# Antibody Fv mutants against a Bacteroidales L,D-transpeptidase: interface contacts and predicted binding

## The covered surface

The binder covered a patch of the target where nonpolar and aromatic side chains sit among arginines, with an acidic helix along one edge. The target was an L,D-transpeptidase from Bacteroidales, possibly one domain of it; such enzymes crosslink peptidoglycan in bacterial cell walls. The binder was an antibody Fv, with its heavy chain marked H: and its light chain L:. Residues were numbered sequentially along each chain. All structures and binding effects described here were computed by a structure prediction model, and none was measured in a laboratory.

Target sequence: MLLPGAAALGSGPGEPYIIIDKQQLTLTLYDTDSTAVKTYRIACSKYYGPKIRKGDNKTPEGTFKINQLLNARGLSHDFGDGKGPIRGAYGPWFLRLDVPGFNDIGIHGTHLPESIGTRATEGCIRLTNDDITDLKARVKVGTEVTILPDDINAQ

Starting Fv: VH: QVQLVQSGAEVKKPGASVKVSCKASGYTFTDYFLHWVRQAPGQGLEWMGETWNSNGDPTYNEKFKGKATMTRDTSTSTAYMELSSLRSEDTAVYYCTIVSMSPDGLTYWGQGTLVTVSS VL: DIVMTQTPLSLSVTPGQPASISCRSSQSLKFFKGYTNLEWYLQKPGQSPKLLIYKVSKRYSGVPDRFSGSGSGTDFTLKISRVEAEDVGVYYCFQNLAEPNTFGQGTKLEIK

The two are predicted to dock like this:
């Protein structure tokens, strides 16, 4: 397992990479020279700490790769709040992360742009629909994504 | 009523460029992705790319990078596709079509614009 | 790229008889939670394409119930239970799971 903050070593020369900071609620894209290209505001899991089992609703920590860039426009999600499935809950794109043991974790859009900048998700990383569309145009399958540990004691 | 109206047919010489327009009405333009699809004579449909109308960001099928430039103007609710360095192989009907954030597929299509490239 | 392969490429049907068109993708089209990004379009002669079926089996508004879609994963089928003269045209399957989005080659339906 690669340590958080070692993304420049894991990406290698010639490849852009992403660092997600769960504490500051940011996603930063770096170019091949490790220069910050753009920083996006995000939402992530309400619950602090790494994901260790299905259904714990936590955002994983560590270094992963985007393994698919998926059209999410037709997806619905049931938030378990009695309101039933919500169409468009994932926005236009779902950037799936190769997280061992968990195959539905990713970076995606949202129908709730006001949730951006808060800890409000069930584990995925949310961006606004403008931002996920911009990010999607800048990454590819194989782009490295490092999700930094948060301060579990701050919960 | 949702409607996509495209610019008229064009005849061009090799090496020229053309800009096809697609004017949208009956919906909130910035809530949709607008796709471009081509159909060469006697051939099937081929997806060229899309534009996110909110911020103008395009995504191209790699085959058409450098050939096509997709833009939009939110003040007129109009999408554009410019084809550069035209060759005879670019002769086709070009369609615009839309998909919403919660789509049932490509539900509304323009009438198509025939671009003919002849020497 | 996800390759979409249709069979047959041409089909002649006596009016009132059923028709079946197969579409196979080079990769699974399943997203999580059972969602599958597979659509069917009909292009009648001289017209723009029109959506028939989305999410494998859901008929778009106004599409007659003689059209049905089925399948999963990589193998999909469009069926017309009773072909009518207005069904003539070219049928396309389409995946919008991953970019580039791709159509099948098309299946031309004719009345014999």
């Amino acid at each position: 397992m690669l340590l958080p903050g070692a993304a420049a070593l894991g990406s290698g020369p010639g490849e852009p990479y992403i660092i997600i900071d769960k504490q500051q609620l940011t996603l930063t894209l770096y170019d091949t020279d490790s220069t910050a290209v753009k920083t996006y505001r995000i939402a992530c899991s309400k619950y602090y700490g790494p994901k260790i089992r299905k259904g714990d609703n936590k955002t994983p920590e560590g270094t992963f790769k985007i393994n698919q860039l998926l059209n999410a426009r037709g997806l619905s999600h049931d938030f378990g709040d009695g309101k039933g499935p919500i169409r468009g809950a994932y926005g236009p794109w779902f950037l799936r992360l190769d997280v061992p043991g968990f195959n539905d974790i990713g970076i995606h859009g949202t129908h709730l742009p006001e949730s951006i900048g808060t800890r409000a998700t069930e584990g995925c990383i949310r961006l606004t629909n403008d931002d996920i569309t911009d990010l999607k145009a800048r990454v590819k399958v194989g782009t490295e994504v490092t999700i930094l540990p948060d301060d579990i004691n701050a919960q | 009523q949702v409607q996509l109206v495209q610019s008229g047919a064009e005849v061009k010489k090799p090496g020229a460029s053309v800009k096809v327009s697609c004017k949208a009405s009956g919906y909130t333009f910035t809530d949709y992705f607008l796709h471009w699809v081509r159909q060469a004579p006697g051939q099937g449909l081929e997806w060229m790319g899309e534009t996110w109308n909110s911020n103008g960001d395009p995504t191209y099928n790699e085959k058409f990078k450098g050939k096509a430039t997709m833009t939009r103007d939110t003040s007129t609710s109009t999408a554009y596709m410019e084809l550069s360095s035209l060759r005879s192989e670019d002769t086709a009907v070009y369609y615009c079509t839309i998909v919403s954030m919660s789509p049932d597929g490509l539900t509304y299509w323009g009438q198509g614009t025939l671009v003919t490239v002849s020497s | 790229d996800i390759v979409m392969t249709q069979t047959p490429l041409s089909l002649s049907v006596t009016p009132g008889q059923p028709a079946s068109i197969s579409c196979r993708s080079s990769q699974s089209l399943k997203f999580f939670k059972g969602y599958t990004n597979l659509e069917w379009y009909l292009q009648k002669p001289g017209q723009s394409p029109k959506l028939l079926i989305y999410k494998v089996s859901k008929r778009y508004s106004g599409v007659p119930d003689r059209f049905s879609g089925s399948g999963s994963g990589t193998d999909f089928t469009l069926k017309i239970s009773r072909v009518e003269a207005e069904d003539v045209g070219v049928y396309y399957c389409f995946q919008n799971l991953a970019e580039p989005n791709t159509f099948g080659q098309g299946t031309k339906l004719e009345i014999k």

In the starting model, the heavy chain lay over target R73, R87, P92 and the acidic helix residues D130 and D134. H:E50 paired with R73, and H:W52 and H:S54 hydrogen-bonded to D130. The light chain covered the strand around L70 and N71, where L:F31 and L:F32 packed against L75 and F94, and L:E99 formed a salt bridge with K136.

## Heavy-chain H2 and the acidic helix

The first mutant combined H:S54G, H:N55D and L:L97V, and was predicted to bind far more loosely than the starting design, which stayed the current lead. H:S54 had hydrogen-bonded to target D130, and the H:N55 side chain to the D130 backbone. L:L97 had packed on L70 and shared a backbone hydrogen bond with N71. The mutant had no reliably modelled pose, so its new contacts are unknown. H:N55D may have contributed by placing a negative charge near acidic D130, but the three mutations were not separated.

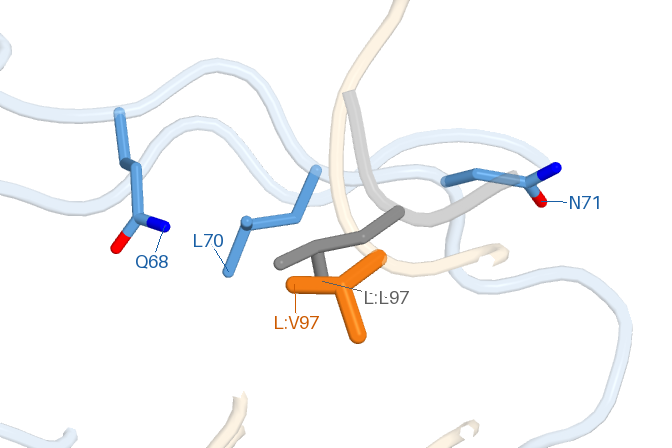
Close-up of L:L97V with target Q68, L70 and N71; the old side chain is gray, the new one orange and the target's residues blue. Here and below, any dashes link polar atoms that lie close in one sampled model; a bond that most other predictions lack is treated as absent in the text.

With H:N55T and H:P58T, the binder was expected to bind more tightly, and this mutant became the current lead. H:T55 packed on target D130 in place of the hydrogen bond H:N55 had made to its backbone. Position H:58 had no steady target contact before or after, while neighbouring H:D57 now packed on D134. The contacts do not show why this exchange should help.

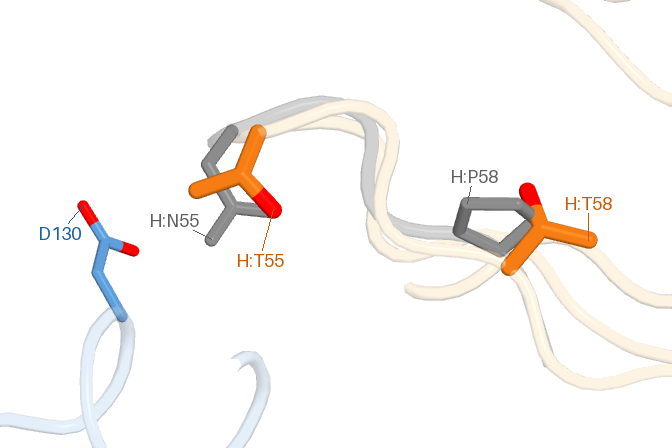
Close-up of H:N55T and H:P58T with target D130.

## Heavy-chain H3 and H1 against the R73–P92 surface

Predicted affinity for the H:M101V and L:N37F double mutant went down sharply, and the current lead was kept. H:M101 had packed on target G91, P92 and N129, whereas L:N37 had made only slight contact with N71. The new side chains could not be placed with confidence. The earlier contacts do not reveal which mutation was responsible.

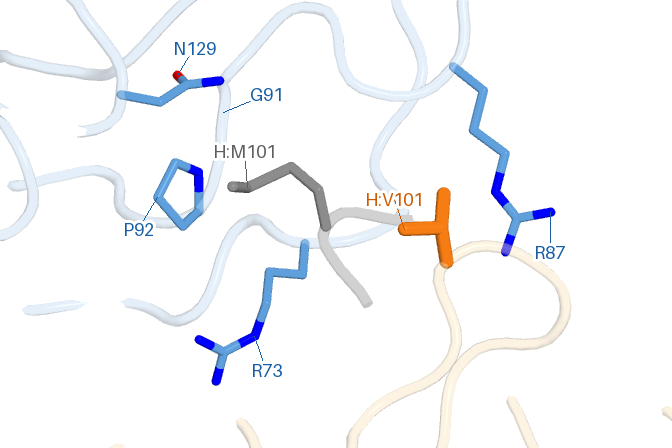
Close-up of H:M101V, laid onto the earlier design's pose, with target R73, R87, G91, P92 and N129.

The mutant carrying H:F33E and L:L97W was likely much looser than the current lead, according to the model, and was not carried forward. H:F33 had packed on target R73, P92 and T133. L:L97 had covered L70 and kept its backbone hydrogen bond to N71. No trustworthy pose showed what replaced these contacts. Exchanging an aromatic ring for a charged glutamate probably cost nonpolar packing at P92, though L:L97W may also have contributed.

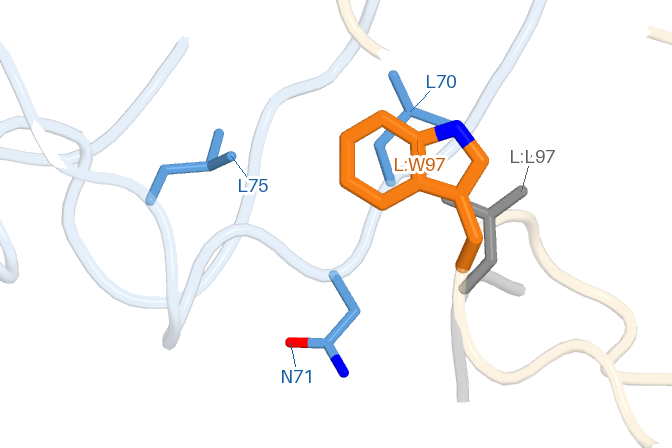
Close-up of L:L97W with target L70, N71 and L75.

With H:H35K and H:W52F, the binder was expected to bind far less tightly, so the current lead did not change. H:H35 had only brushed target R73, but H:W52 had both hydrogen-bonded to D130 and packed on T133. The mutant's own contacts remained unresolved. Phenylalanine has no side-chain group able to replace tryptophan's hydrogen bond, which may explain part of the predicted loss.

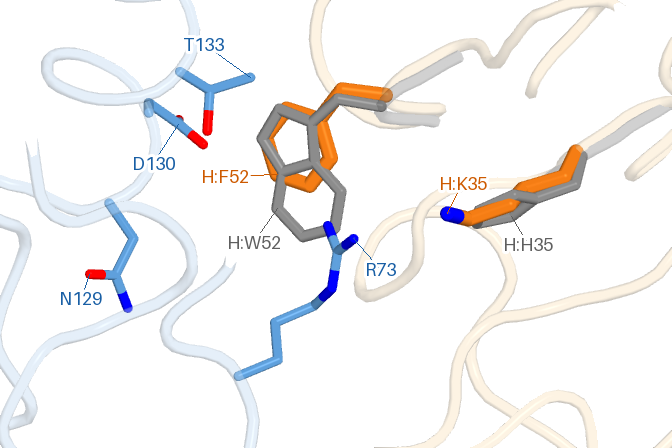
Close-up of H:W52F and H:H35K, laid onto the earlier design's pose, with target R73, N129, D130 and T133.

## The H3 base and the light-chain aromatic pocket

Predicted affinity for the H:S100Y, H:S102F and L:F32G mutant fell far below that of the current lead, which was retained. H:S100 had lightly touched target R73, and H:S102 had packed on R87 while its backbone hydrogen-bonded to the same residue. L:F32 had packed on L75, Y90, F94 and D104. Again, the model gave no dependable pose. Glycine has no side chain to fill the space left by phenylalanine, a likely but unisolated contributor.

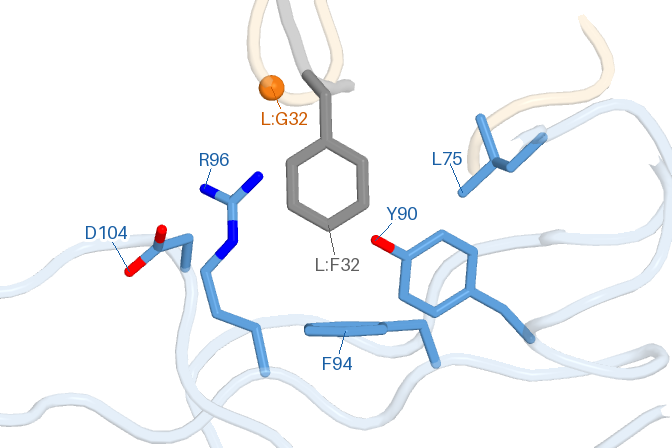
Close-up of L:F32G with target L75, Y90, F94, R96 and D104.

The mutant with H:V99S, H:P103D and L:N101Y was likely tighter than the current lead, by prediction, and replaced it. Position H:99 touched target R73 only lightly before and after. H:D103 still packed on R73, but the backbone hydrogen bond H:P103 had made to R87 was gone, as was the packing of H:D57 on D134. L:N101 had made no steady contact, whereas L:Y101 packed on N71 and hydrogen-bonded to R73. These new tyrosine contacts may have helped, but the three mutations were tested only together.

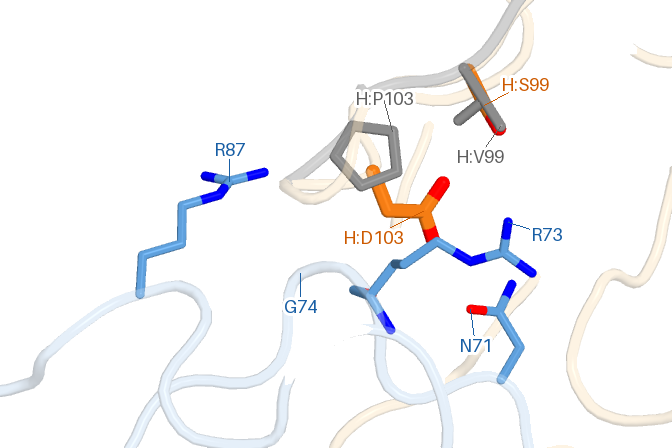
Close-up of H:P103D and H:V99S with target N71, R73, G74 and R87.

With H:S100N, L:K55R and L:Y101K, the binder was expected to bind much less tightly, and the current lead stayed in place. H:S100 had made slight contact with target R73. The L:K55 side chain had hydrogen-bonded to the backbone of G74 while lying near the like charge of R87. L:Y101 had contacted N71 and R73. The replacements had no confidently modelled positions. L:Y101K removed an aromatic ring and brought a positive charge towards R73, which could account for some of the loss.

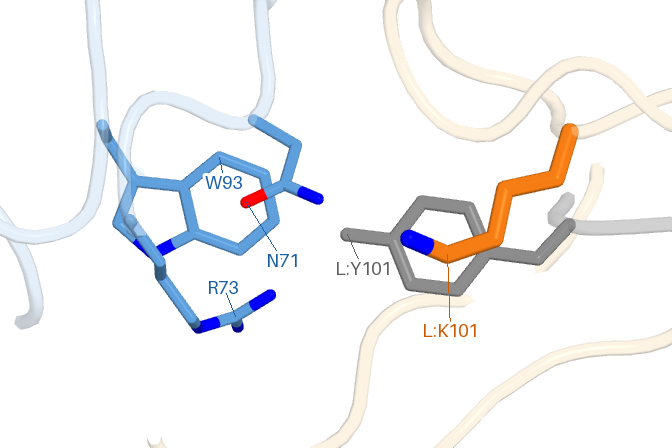
Close-up of L:Y101K with target N71, R73 and W93.

## The H3 tip and light-chain L1

Predicted affinity for the H:M101V and L:K33H mutant rose strongly, making it the current lead. H:V101 kept the packing on target G91 and P92, lost that on N129, and gained a backbone-to-backbone hydrogen bond with G74. L:K33 had hydrogen-bonded to H77 and packed on Y90, but L:H33 made no steady contact. Elsewhere, L:F31 added packing on N71 and a backbone hydrogen bond to R96. Valine is smaller than methionine but still nonpolar, which may suit the surface at P92. Since H:M101V had fared badly alongside L:N37F, its effect appeared to depend on its partner.

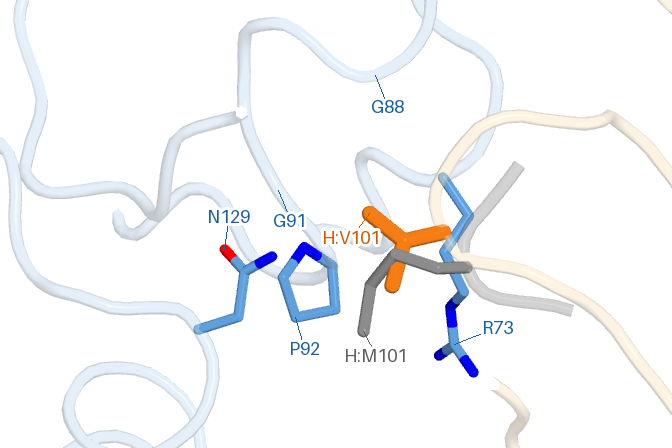
Close-up of H:M101V with target R73, G88, G91, P92 and N129.

The mutant combining H:S102A and L:F32R was likely looser than the current lead, in the model's estimate, and was set aside. H:S102 had packed on target R87; H:A102 instead made a backbone hydrogen bond to it. L:R32 kept contact with Y90, F94 and D104 but lost L75, and L:F31 no longer packed on N71. A charged arginine probably suited this largely nonpolar pocket less well than phenylalanine, despite the nearby acid D104.

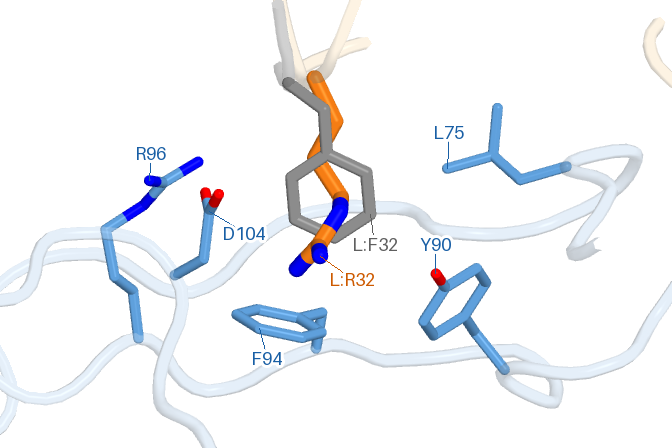
Close-up of L:F32R with target L75, Y90, F94, R96 and D104.

With H:S102D and L:Y35F, the binder was expected to bind far less tightly, and the current lead was unchanged. H:D102 exchanged packing on target R87 for a backbone hydrogen bond, and L:F35 packed on S76 as well as L75. H:D104 gained a salt bridge with R87, and the L:K55 side chain a hydrogen bond to the R73 backbone, while L:F32 lost its packing on L75. These contacts do not account for so large a predicted drop.

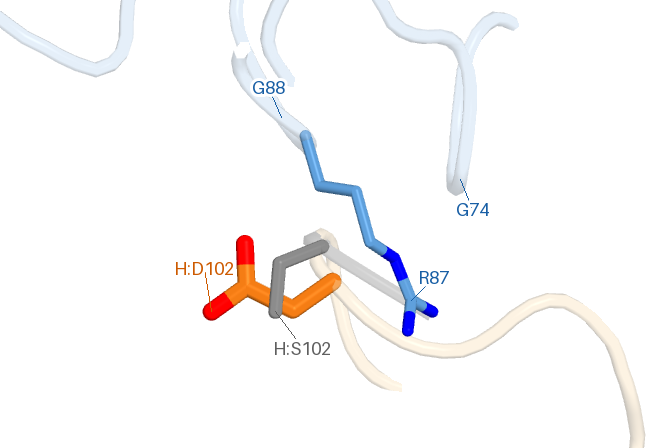
Close-up of H:S102D with target G74, R87 and G88.

## The D134 edge and the N71 strand

Predicted affinity for the H:D57V and L:N37F mutant stayed about the same, and the current lead was kept. H:V57 retained packing on target T133 and removed a like charge near D134. L:F37 packed on N71 and L75 in place of the side-chain hydrogen bond L:N37 had made to the N71 backbone. L:Y35 gained a hydrogen bond to the S76 backbone, but L:F31 lost N71 and L:F32 lost L75. Gains and losses may have offset one another.

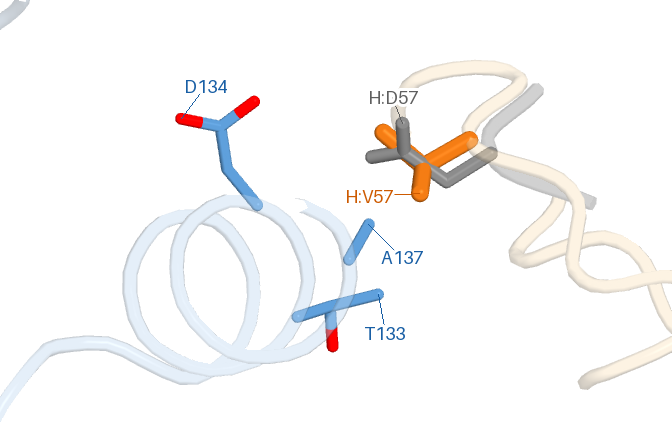
Close-up of H:D57V with target T133, D134 and A137.

The mutant with H:D57V and H:D104P was likely on par with the current lead, as modelled, and did not replace it. H:V57 again packed on target T133 without the like charge near D134. H:D104 had packed on G74, while H:P104 made only marginal contact with R87. The side chains of L:Y35 and L:K55 gained hydrogen bonds to the backbones of S76 and G74, and L:Y101 gained one to N71, but H:F33 lost its packing on W93. This mixed picture fits a level result without proving its cause.

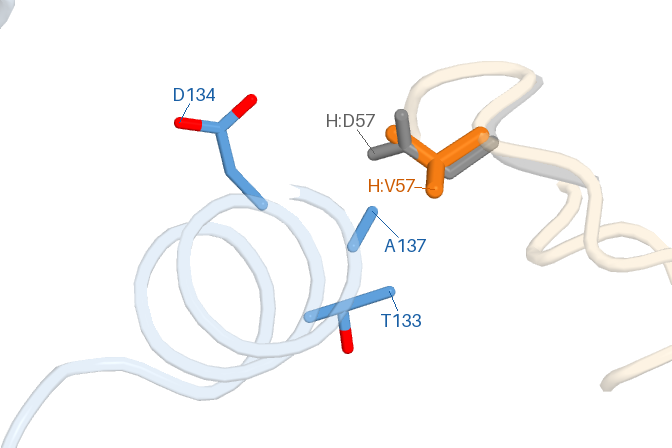
Close-up of H:D57V with target T133, D134 and A137.

With H:L34M, L:Y35F and L:N37F, the binder was expected to bind less tightly, so the current lead remained. Position H:34 had no steady target contact in either design, and L:F35 kept the packing on L75. L:F37 again packed on N71 and L75 in place of the hydrogen bond to the N71 backbone. L:F31, however, lost its packing on N71 and A72 and its backbone hydrogen bond to R96. That loss may have contributed, although no single mutation can be blamed.

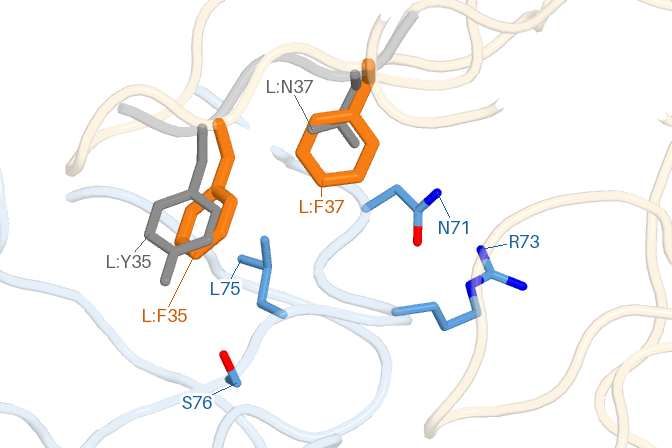
Close-up of L:N37F and L:Y35F with target N71, R73, L75 and S76.

## The best predicted design

The best design overall was the mutant that introduced H:M101V and L:K33H, which also carried H:N55T, H:P58T, H:V99S, H:P103D and L:N101Y. It was predicted to bind far more tightly than the starting Fv.

Final Fv: VH: QVQLVQSGAEVKKPGASVKVSCKASGYTFTDYFLHWVRQAPGQGLEWMGETWNSTGDTTYNEKFKGKATMTRDTSTSTAYMELSSLRSEDTAVYYCTISSVSDDGLTYWGQGTLVTVSS VL: DIVMTQTPLSLSVTPGQPASISCRSSQSLKFFHGYTNLEWYLQKPGQSPKLLIYKVSKRYSGVPDRFSGSGSGTDFTLKISRVEAEDVGVYYCFQNLAEPYTFGQGTKLEIK

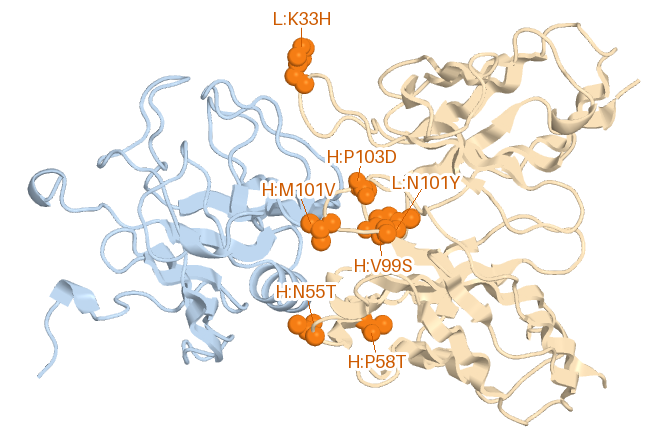
The whole final complex, with the target pale blue, the binder pale orange and the side chains that differ from the start shown as orange spheres.

## What this target wants from a binder

The predictions favored an aromatic, nonpolar light-chain surface over target L70, L75, Y90 and F94. L:F31 and L:F32 supplied it, and both mutants that replaced L:F32, with glycine or arginine, were predicted to be weaker, though each carried other changes. L:L97 belonged beside L70 and N71, while L:Y101 suited N71 and R73 better, in the model, than a lysine tested among other mutations.

On the heavy chain, the best model kept aromatic H:F33 near P92 and H:W52 against D130 and T133. It placed acids near the arginines, with H:E50 paired to R73 and H:D103 to R87. At H:55, uncharged threonine appeared in a stronger predicted design and aspartate in a much weaker one, so added negative charge near D130 is best avoided. A small nonpolar valine at H:101 looked favorable only in the right company.

H:S102 was best left alone, since every mutant that changed it was predicted to be weaker, always alongside other mutations. H:D57 tolerated valine without predicted gain. L:N37F was level at best, so the hydrogen bond from L:N37 to the N71 backbone remains a reasonable choice.